The target is an NADPH-dependent FMN reductase from Bacillota: MKITTVMGSPKKHGKTATALEFFEKQLLSQGHEIDRINITDYHINGCLGCYACMQKQNAAGCVQKDDAEQVLMRIISADAVVYASPLYSFDLTAQMKPLVDRSFCLSNTPLLDGKSVALLITCAGQEEGNADLVQEFFRRGFDGENKGMFHTKLVGEFIIPFSDASDFSDRARKTAETLATSILNGL

The starting design is a 63-residue minibinder: QPELKLTADQFKQAIKDILKEYGSSASEDSYEELLSVMEFDENGIVTLTERAIRLIAKMEFGV

Folding the sequences together gives this model.
């Protein structure tokens, strides 16, 4: 199985990266492939709202020439994608949001059909009343069974609250195990 | 999905019809703003699937 992981934190080493690494190591130990994308390595402009992509039927059809195309092709080539981000202002990081916005260019194509999608979030505070908005955002995008924009399979939203607590690594490891199970069973 | 070939008026009407399905509407200025970003060919035609039209309505008008 090939899994693309998108690390959306501006910090390459931190709580989100640690949690994602537990997941990646588990999948690698089981003989799966990981394609890690660190979002800060790429230059991805925001969506122009121009709808040119809706008039192209055969490709990832955004008219902008930047790094979005290569990142989206790596998502297309995988069986599953994990979006990992710290919670910034109740939502994804500003660094990841352009990628998700630009993914709209695939929404009228079969290129994401049947892919498993997961959200992995770390946050300093509690989950309830804090991570609710980003989960709803992902459901409206990727929960194809419930009228999501993409015909993807949203296998779960995995929230690791209280990221500064001393037990973070233990909880992150257990969450990564559940995430791995959900990704593998979603296929 | 079959491709639909629509004039600007036909495309605007398709969007209006979708909004009515949701009990919604928009100002004429909002429809004209949407038309202003669409790319019509030399014959004044845009080619879209029904799915594309519904995606545009979702993104522009929240339906």
């Amino acid at each position: 199985m090939k899994i693309t992981t998108v690390m959306g934190s501006p910090k390459k080493h931190g709580k989100t990266a640690t949690a994602l690494e537990f997941f990646e190591k588990q999948l690698l130990s089981q003989g799966h492939e990981i394609d890690r994308i660190n979002i800060t390595d790429y230059h991805i402009n925001g969506c122009l709202g121009c709808y040119a992509c809706m008039q192209k039927q055969n490709a990832a059809g955004c008219v902008q020439k930047d790094d979005a195309e290569q990142v989206l092709m790596r998502i297309i080539s995988a069986d599953a994608v994990v979006y990992a981000s710290p919670l910034y202002s109740f939502d994804l990081t500003a660094q990841m949001k352009p990628l998700v916005d630009r993914s709209f260019c695939l929404s009228n194509t079969p290129l994401l059909d049947g892919k498993s999608v997961a959200l992995l979030i770390t946050c300093a505070g509690q989950e309830e009343g804090n991570a609710d908005l980003v989960q709803e955002f992902f459901r409206r995008g990727f929960d194809g069974e419930n009228k999501g924009m993409f015909h993807t399979k949203l296998v779960g939203e995995f929230i690791i609250p209280f990221s500064d607590a001393s037990d973070f690594s233990d909880r992150a490891r257990k969450t990564a195990e559940t995430l791995a199970t959900s990704i593998l069973n979603g296929l | 999905q079959p491709e639909l070939k629509l004039t600007a008026d036909q495309f605007k009407q398709a969007i209006k019809d979708i909004l009515k399905e949701y009990g919604s509407s928009a100002s004429e200025d909002s429809y004209e703003e949407l038309l202003s970003v669409m790319e019509f060919d030399e014959n004044g035609i845009v080619t879209l699937t029904e799915r594309a039209i519904r995606l545009i309505a979702k993104m522009e008008f929240g339906v």

The site on the target combines hydrophobic side chains (Tyr51 in a loop, Met54 and Phe104 in helices) with polar neighbours, including Gln55, Gln57, Ser107, Asn108 and His151. The binder meets it mainly with helix 3, helped by helix 2, strand 2 and loops. All structures and binding effects here are computed, with no experimental measurement behind them. Each design edits the best binder so far, called the template.

Q: Should I prioritize methionine 59 to glutamate with glutamate 60 to aspartate when choosing which binders to make?

A: There is no particular reason to; predicted binding is about unchanged, and the template stays. In helix 3, Glu59 lies against the target's Tyr51 and Phe104 as methionine does, and the shorter Asp60 still hydrogen-bonds to that tyrosine.

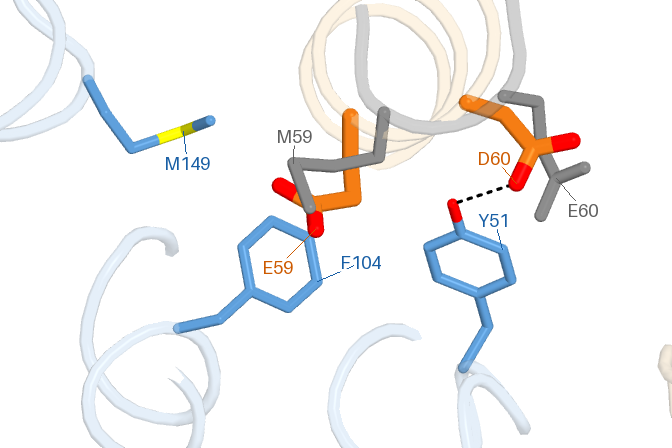
Methionine 59 to glutamate and glutamate 60 to aspartate, with old side chains gray, new ones orange, and target Tyr51, Phe104 and Met149 blue. These views use one predicted model apiece and draw its polar contacts as dashes; the text follows the consensus of the predictions, so the two can differ.

Q: Will isoleucine 56 to proline let the binder engage the target more strongly?

A: No, it is predicted to bind less strongly. Both residues touch the target's Tyr51 and Met54, but proline lacks a backbone amide hydrogen and may distort helix 3.

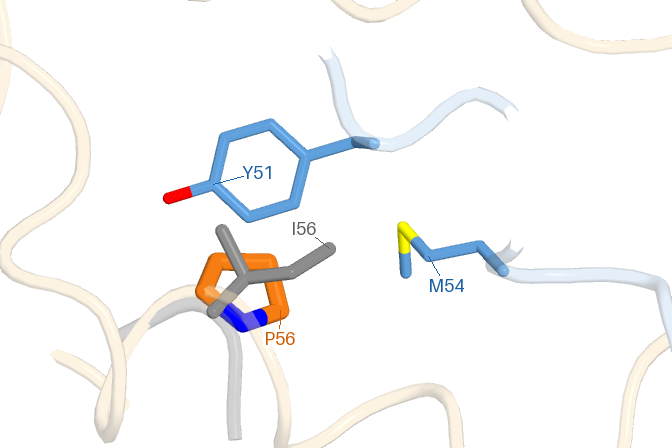
Isoleucine 56 to proline, beside target Tyr51 and Met54.

Q: Suppose glutamate 39 to threonine and alanine 52 to leucine are introduced. What happens to binding?

A: It is expected to weaken greatly. In the template, loop residue Glu39 makes a backbone hydrogen bond to target Gln55, and Ala52 in helix 3 rests on target Met54. Leucine may be too bulky there, but this design cannot be placed reliably, and either edit could be responsible.

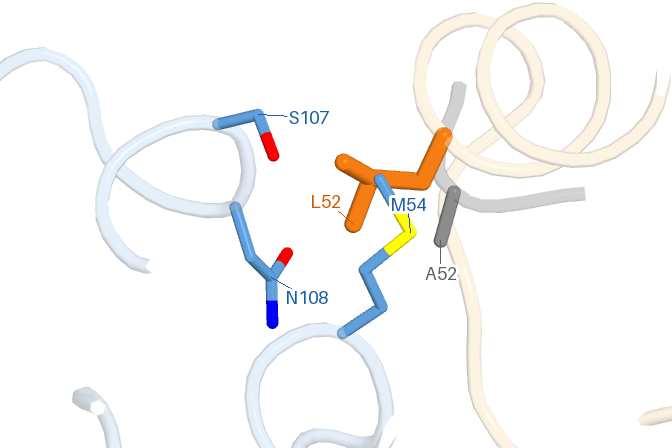
Alanine 52 to leucine, near target Met54, Ser107 and Asn108.

Q: Should I prioritize threonine 47 to tyrosine with leucine 55 to threonine?

A: No, deprioritize it; predicted binding falls. Thr47 in strand 2 only grazes the target, whereas Leu55 in helix 3 contacts target Met54, Phe104, Ser107 and Asn108. Threonine suits helices less well than leucine, which may contribute, though the new contacts are uncertain.

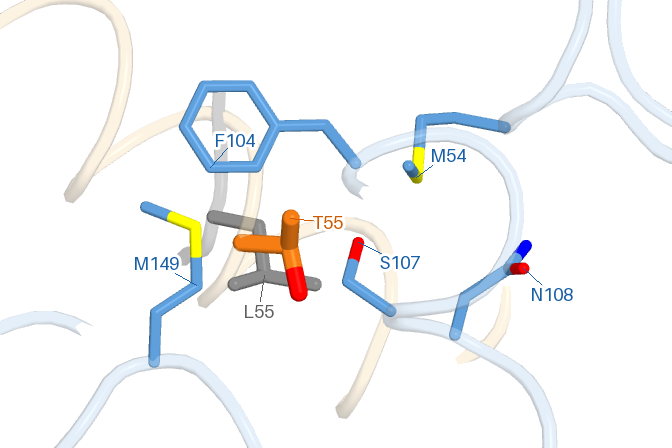
Leucine 55 to threonine, among target Met54, Phe104, Ser107 and Asn108.

Q: Will methionine 38 to glutamate let the binder engage more strongly?

A: No, modelled binding is weaker. The binder's loop residue Met38 leans on target Tyr51. No dependable arrangement emerges for glutamate, whose charge plausibly makes it a poorer partner for the ring at this spot.

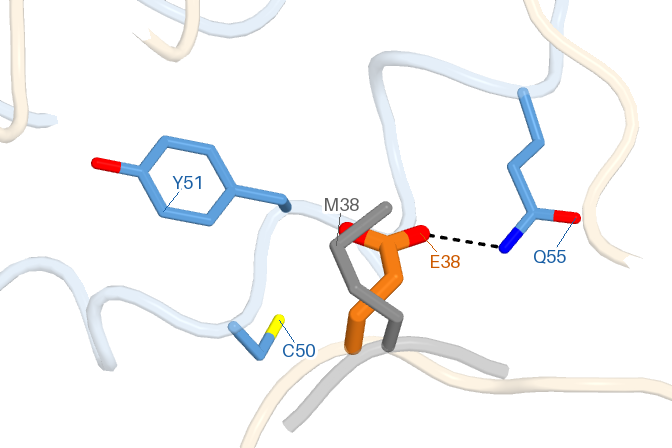
Methionine 38 to glutamate, near target Cys50, Tyr51 and Gln55.

Q: Suppose the binder takes leucine 48 to tyrosine and methionine 59 to histidine. What happens?

A: Binding is predicted to weaken. The template's Leu48, in strand 2, covers target Met54 and Gln55, while its Met59 meets target Tyr51 and Phe104. How the edited binder sits is unclear, and this design cannot separate the two effects.

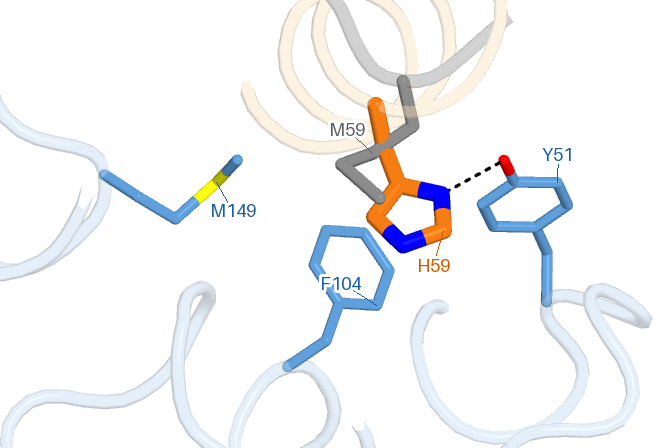
Methionine 59 to histidine, near target Tyr51, Phe104 and Met149.

Q: Should I prioritize glutamate 3 to methionine with threonine 49 to asparagine?

A: No; computed binding falls sharply. In the template, these loop residues hydrogen-bond to target Gln57 and Asn108, respectively. Disturbing those bonds may matter, but there is no trustworthy complex to show it.

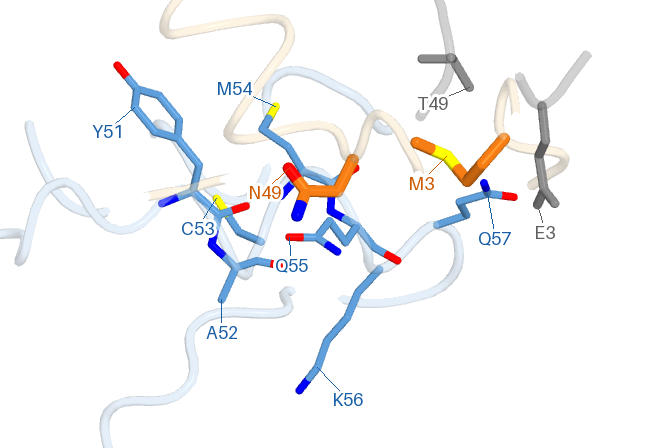
Glutamate 3 to methionine and threonine 49 to asparagine, overlaid on the template's pose, with target residues including Tyr51, Met54, Gln55 and Gln57.

Q: Will glutamate 39 to lysine with methionine 59 to histidine strengthen engagement?

A: Yes, predicted binding is stronger, and this design becomes the template. Lys39 keeps the backbone hydrogen bond to target Gln55. His59 preserves contact with target Tyr51 and Phe104, and its polar ring adds a hydrogen bond to the tyrosine. That bond or the charge reversal at 39 could help. Since His59 is acceptable here, Tyr48 looks the likelier cause of the loss in its earlier pairing.

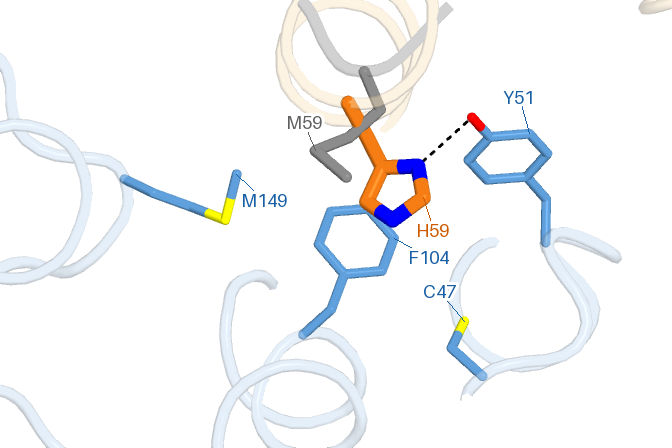
Methionine 59 to histidine, with target Cys47, Tyr51, Phe104 and Met149.

Q: Suppose leucine 48 to arginine is introduced. What happens to binding?

A: It is expected to weaken greatly. Arg48 still touches target Met54 and Gln55 and adds a hydrogen bond to the backbone of target Tyr51. However, the binder's Lys39 and Val46 lose their hold on Gln55, suggesting that a larger, more polar side chain unsettles its neighbours.

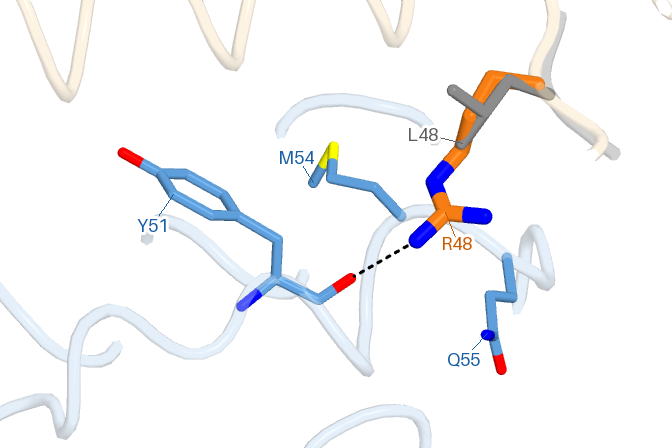
Leucine 48 to arginine, beside target Tyr51, Met54 and Gln55.

Q: Should I prioritize leucine 55 to tyrosine with histidine 59 to leucine?

A: No, deprioritize it; predicted binding drops steeply. Leu59 cannot make histidine's side-chain hydrogen bond to target Tyr51, and Tyr55 may crowd the space by target Met54 and Phe104. These explanations are tentative, as the binder's placement is unresolved.

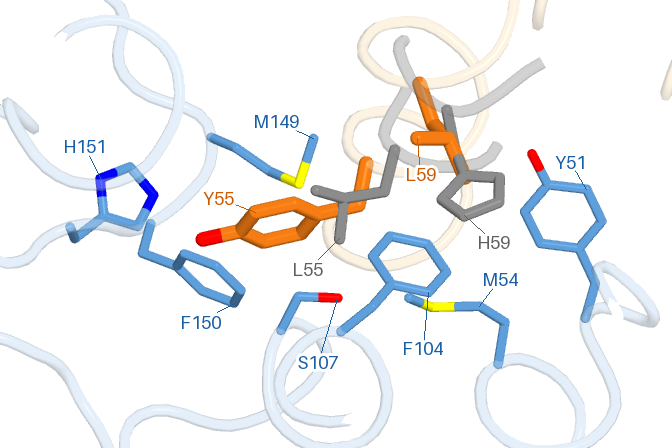
Leucine 55 to tyrosine and histidine 59 to leucine, near target Tyr51, Met54, Phe104 and His151.

Q: Will leucine 34 to arginine with isoleucine 56 to threonine let the binder engage more strongly?

A: No, far less strongly, by prediction. Leu34 in helix 2 and Ile56 in helix 3 both contact target Tyr51, and Ile56 also meets target Met54. Polar replacements probably erode this hydrophobic cover, although no reliable structure confirms it.

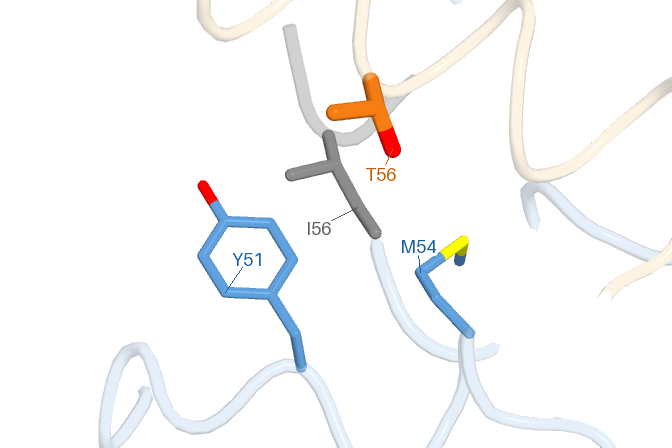
Isoleucine 56 to threonine, beside target Tyr51 and Met54.

Q: Suppose the edit is leucine 55 to alanine. What happens?

A: Little change in binding is predicted, so the template stays. Ala55 keeps contact with target Phe104 but no longer reaches Met54, Ser107 or Asn108. The binder's Arg51 may compensate, gaining a salt bridge to target Asp113 and a hydrogen bond to the backbone of target Thr109.

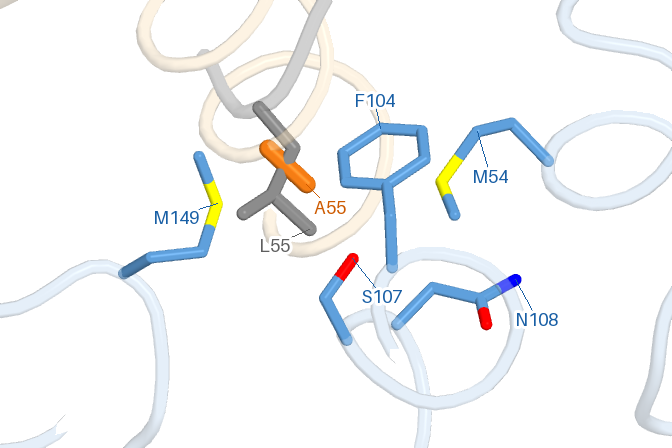
Leucine 55 to alanine, among target Met54, Phe104, Ser107 and Asn108.

Q: Should I prioritize valine 37 to isoleucine with leucine 55 to lysine?

A: Yes; predicted binding rises, and both edits join the template. In helix 2, Ile37 touches target Cys50 where valine touches Tyr51. Lys55 gives up target Met54 and Asn108, stays against Phe104 and Ser107, and hydrogen-bonds to the target's His151 and Met149 backbone. A long carbon chain with a polar tip seems suited to this mixed surface, though neither edit is tested alone. The binder's Arg51 also gains bonds to target Thr109 and Asp113, while its Leu48 loses contact.

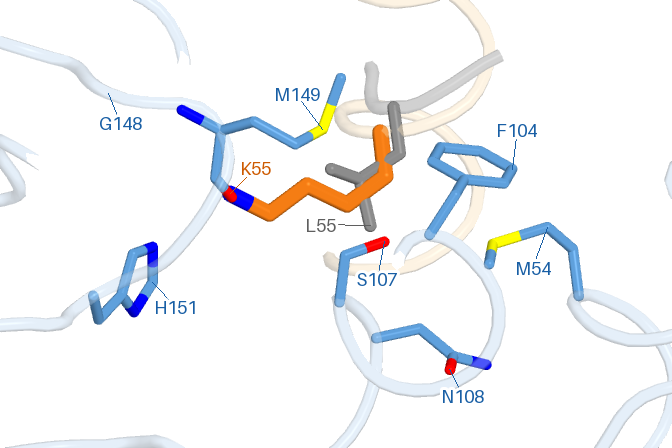
Leucine 55 to lysine, among target Phe104, Ser107, Met149 and His151.

Q: Will glutamate 3 to phenylalanine let the binder engage more strongly?

A: Yes, computed binding is stronger, and Phe3 is carried forward. Old and new loop residues both rest against target Gln57. The ring may offer a broader surface, but the contacts alone do not explain the gain.

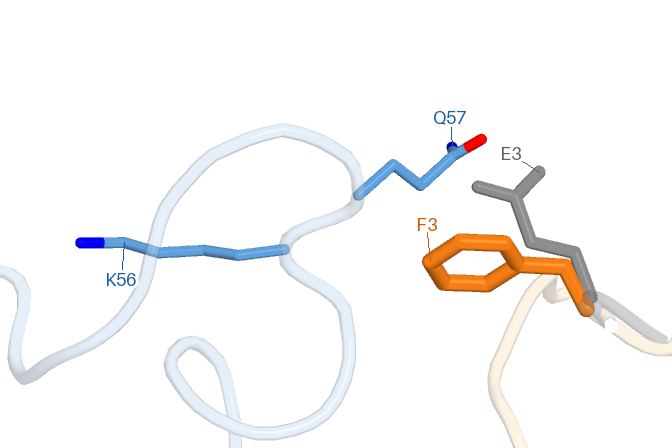
Glutamate 3 to phenylalanine, beside target Lys56 and Gln57.

Q: Suppose leucine 34 to phenylalanine is introduced. What happens to binding?

A: It is predicted to weaken. Either side chain touches target Tyr51, and the binder's Leu48 even regains target Met54 and Gln55. The contacts offer no clear cause; the rigid ring may simply fit less well.

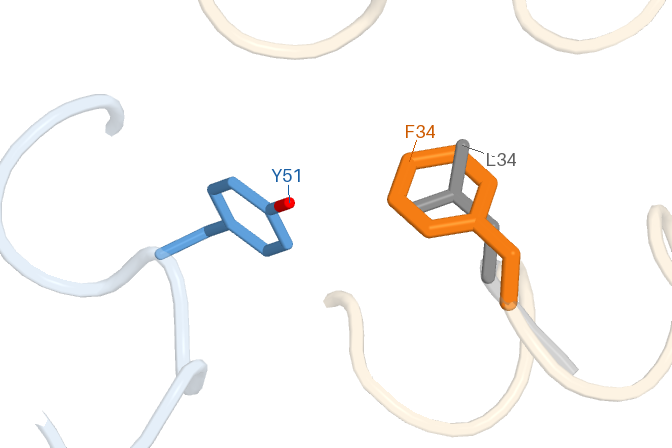
Leucine 34 to phenylalanine, beside target Tyr51.

Q: Should I prioritize glutamate 60 to histidine?

A: Yes, prioritize it; modelled binding rises, and His60 enters the template. Like glutamate, it lies against target Tyr51 and hydrogen-bonds to it through both backbone and side chain. With the contacts unchanged, removal of the negative charge is one possible explanation.

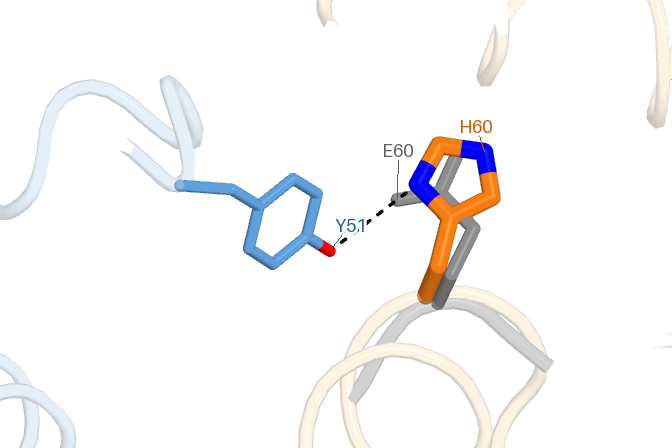
Glutamate 60 to histidine, beside target Tyr51.

Q: Will lysine 39 to glycine with lysine 55 to asparagine strengthen engagement?

A: No, predicted binding is much weaker. Flexible Gly39 loses the backbone hydrogen bond to target Gln55, and the binder's Phe3 and Thr47 shift from target Gln57 to Lys56. The shorter Asn55 bonds to target Ser107 instead of Met149 and His151. A looser loop, a shorter reach or both may be responsible.

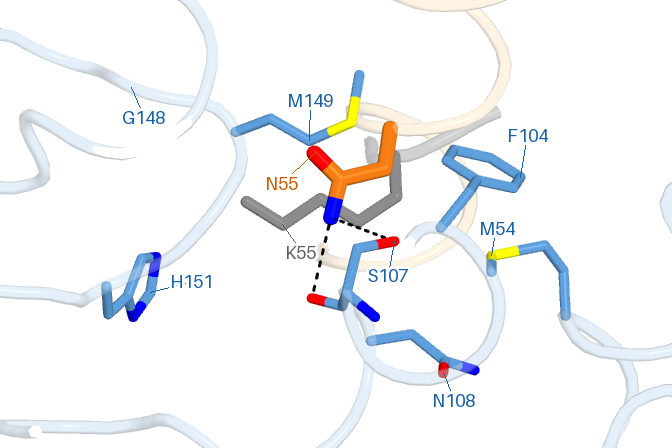
Lysine 55 to asparagine, among target Phe104, Ser107, Met149 and His151.

Q: Suppose the edit is histidine 60 to glutamine. What happens?

A: Predicted binding hardly changes, and the template keeps His60. Glutamine makes the same contacts with target Tyr51, suggesting that a neutral hydrogen-bonding side chain serves here even without a ring.

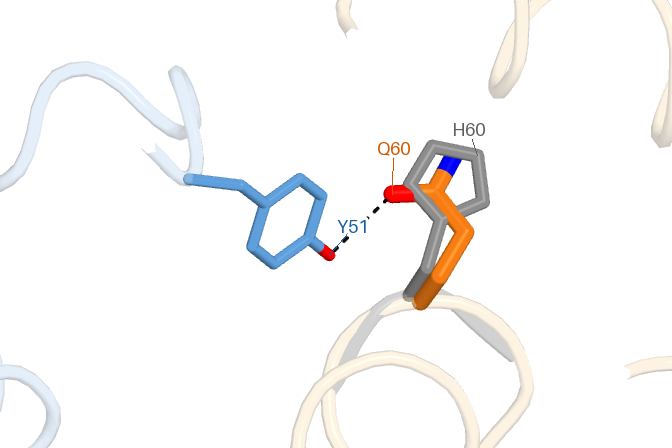
Histidine 60 to glutamine, beside target Tyr51.

The best design overall carries Phe3, Ile37, Lys39, Lys55, His59 and His60. Its interface is confidently modelled, and it is predicted to bind far better than the start.

Its sequence is: QPFLKLTADQFKQAIKDILKEYGSSASEDSYEELLSIMKFDENGIVTLTERAIRKIAKHHFGV

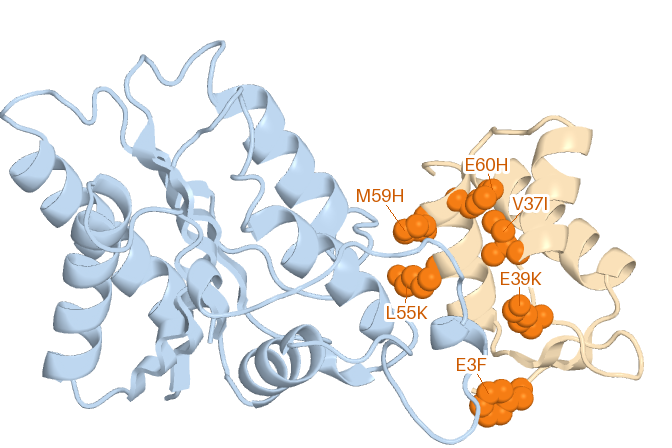
The whole final complex, with the target pale blue, the binder pale orange, and side chains that differ from the start as orange spheres.

The predictions favor a binder that surrounds target Tyr51, using nonaromatic hydrophobic side chains at binder positions 34, 37, 38 and 56, histidine at 59, and histidine or glutamine at 60. They favor long, basic side chains on helix 3, with Arg51 reaching target Asp113 and Lys55 reaching target Met149 and His151. On the other flank, binder Phe3 rests on target Gln57, while binder Val46 and the backbone of Lys39 hold target Gln55. The gains at 37, 39, 55 and 59 come only from paired edits.

The predictions argue against proline at 56, glutamate at 38, arginine at 48 and phenylalanine at 34. Less certainly, they also discourage extra bulk at 52, tyrosine at 48 or 55, and glycine at 39.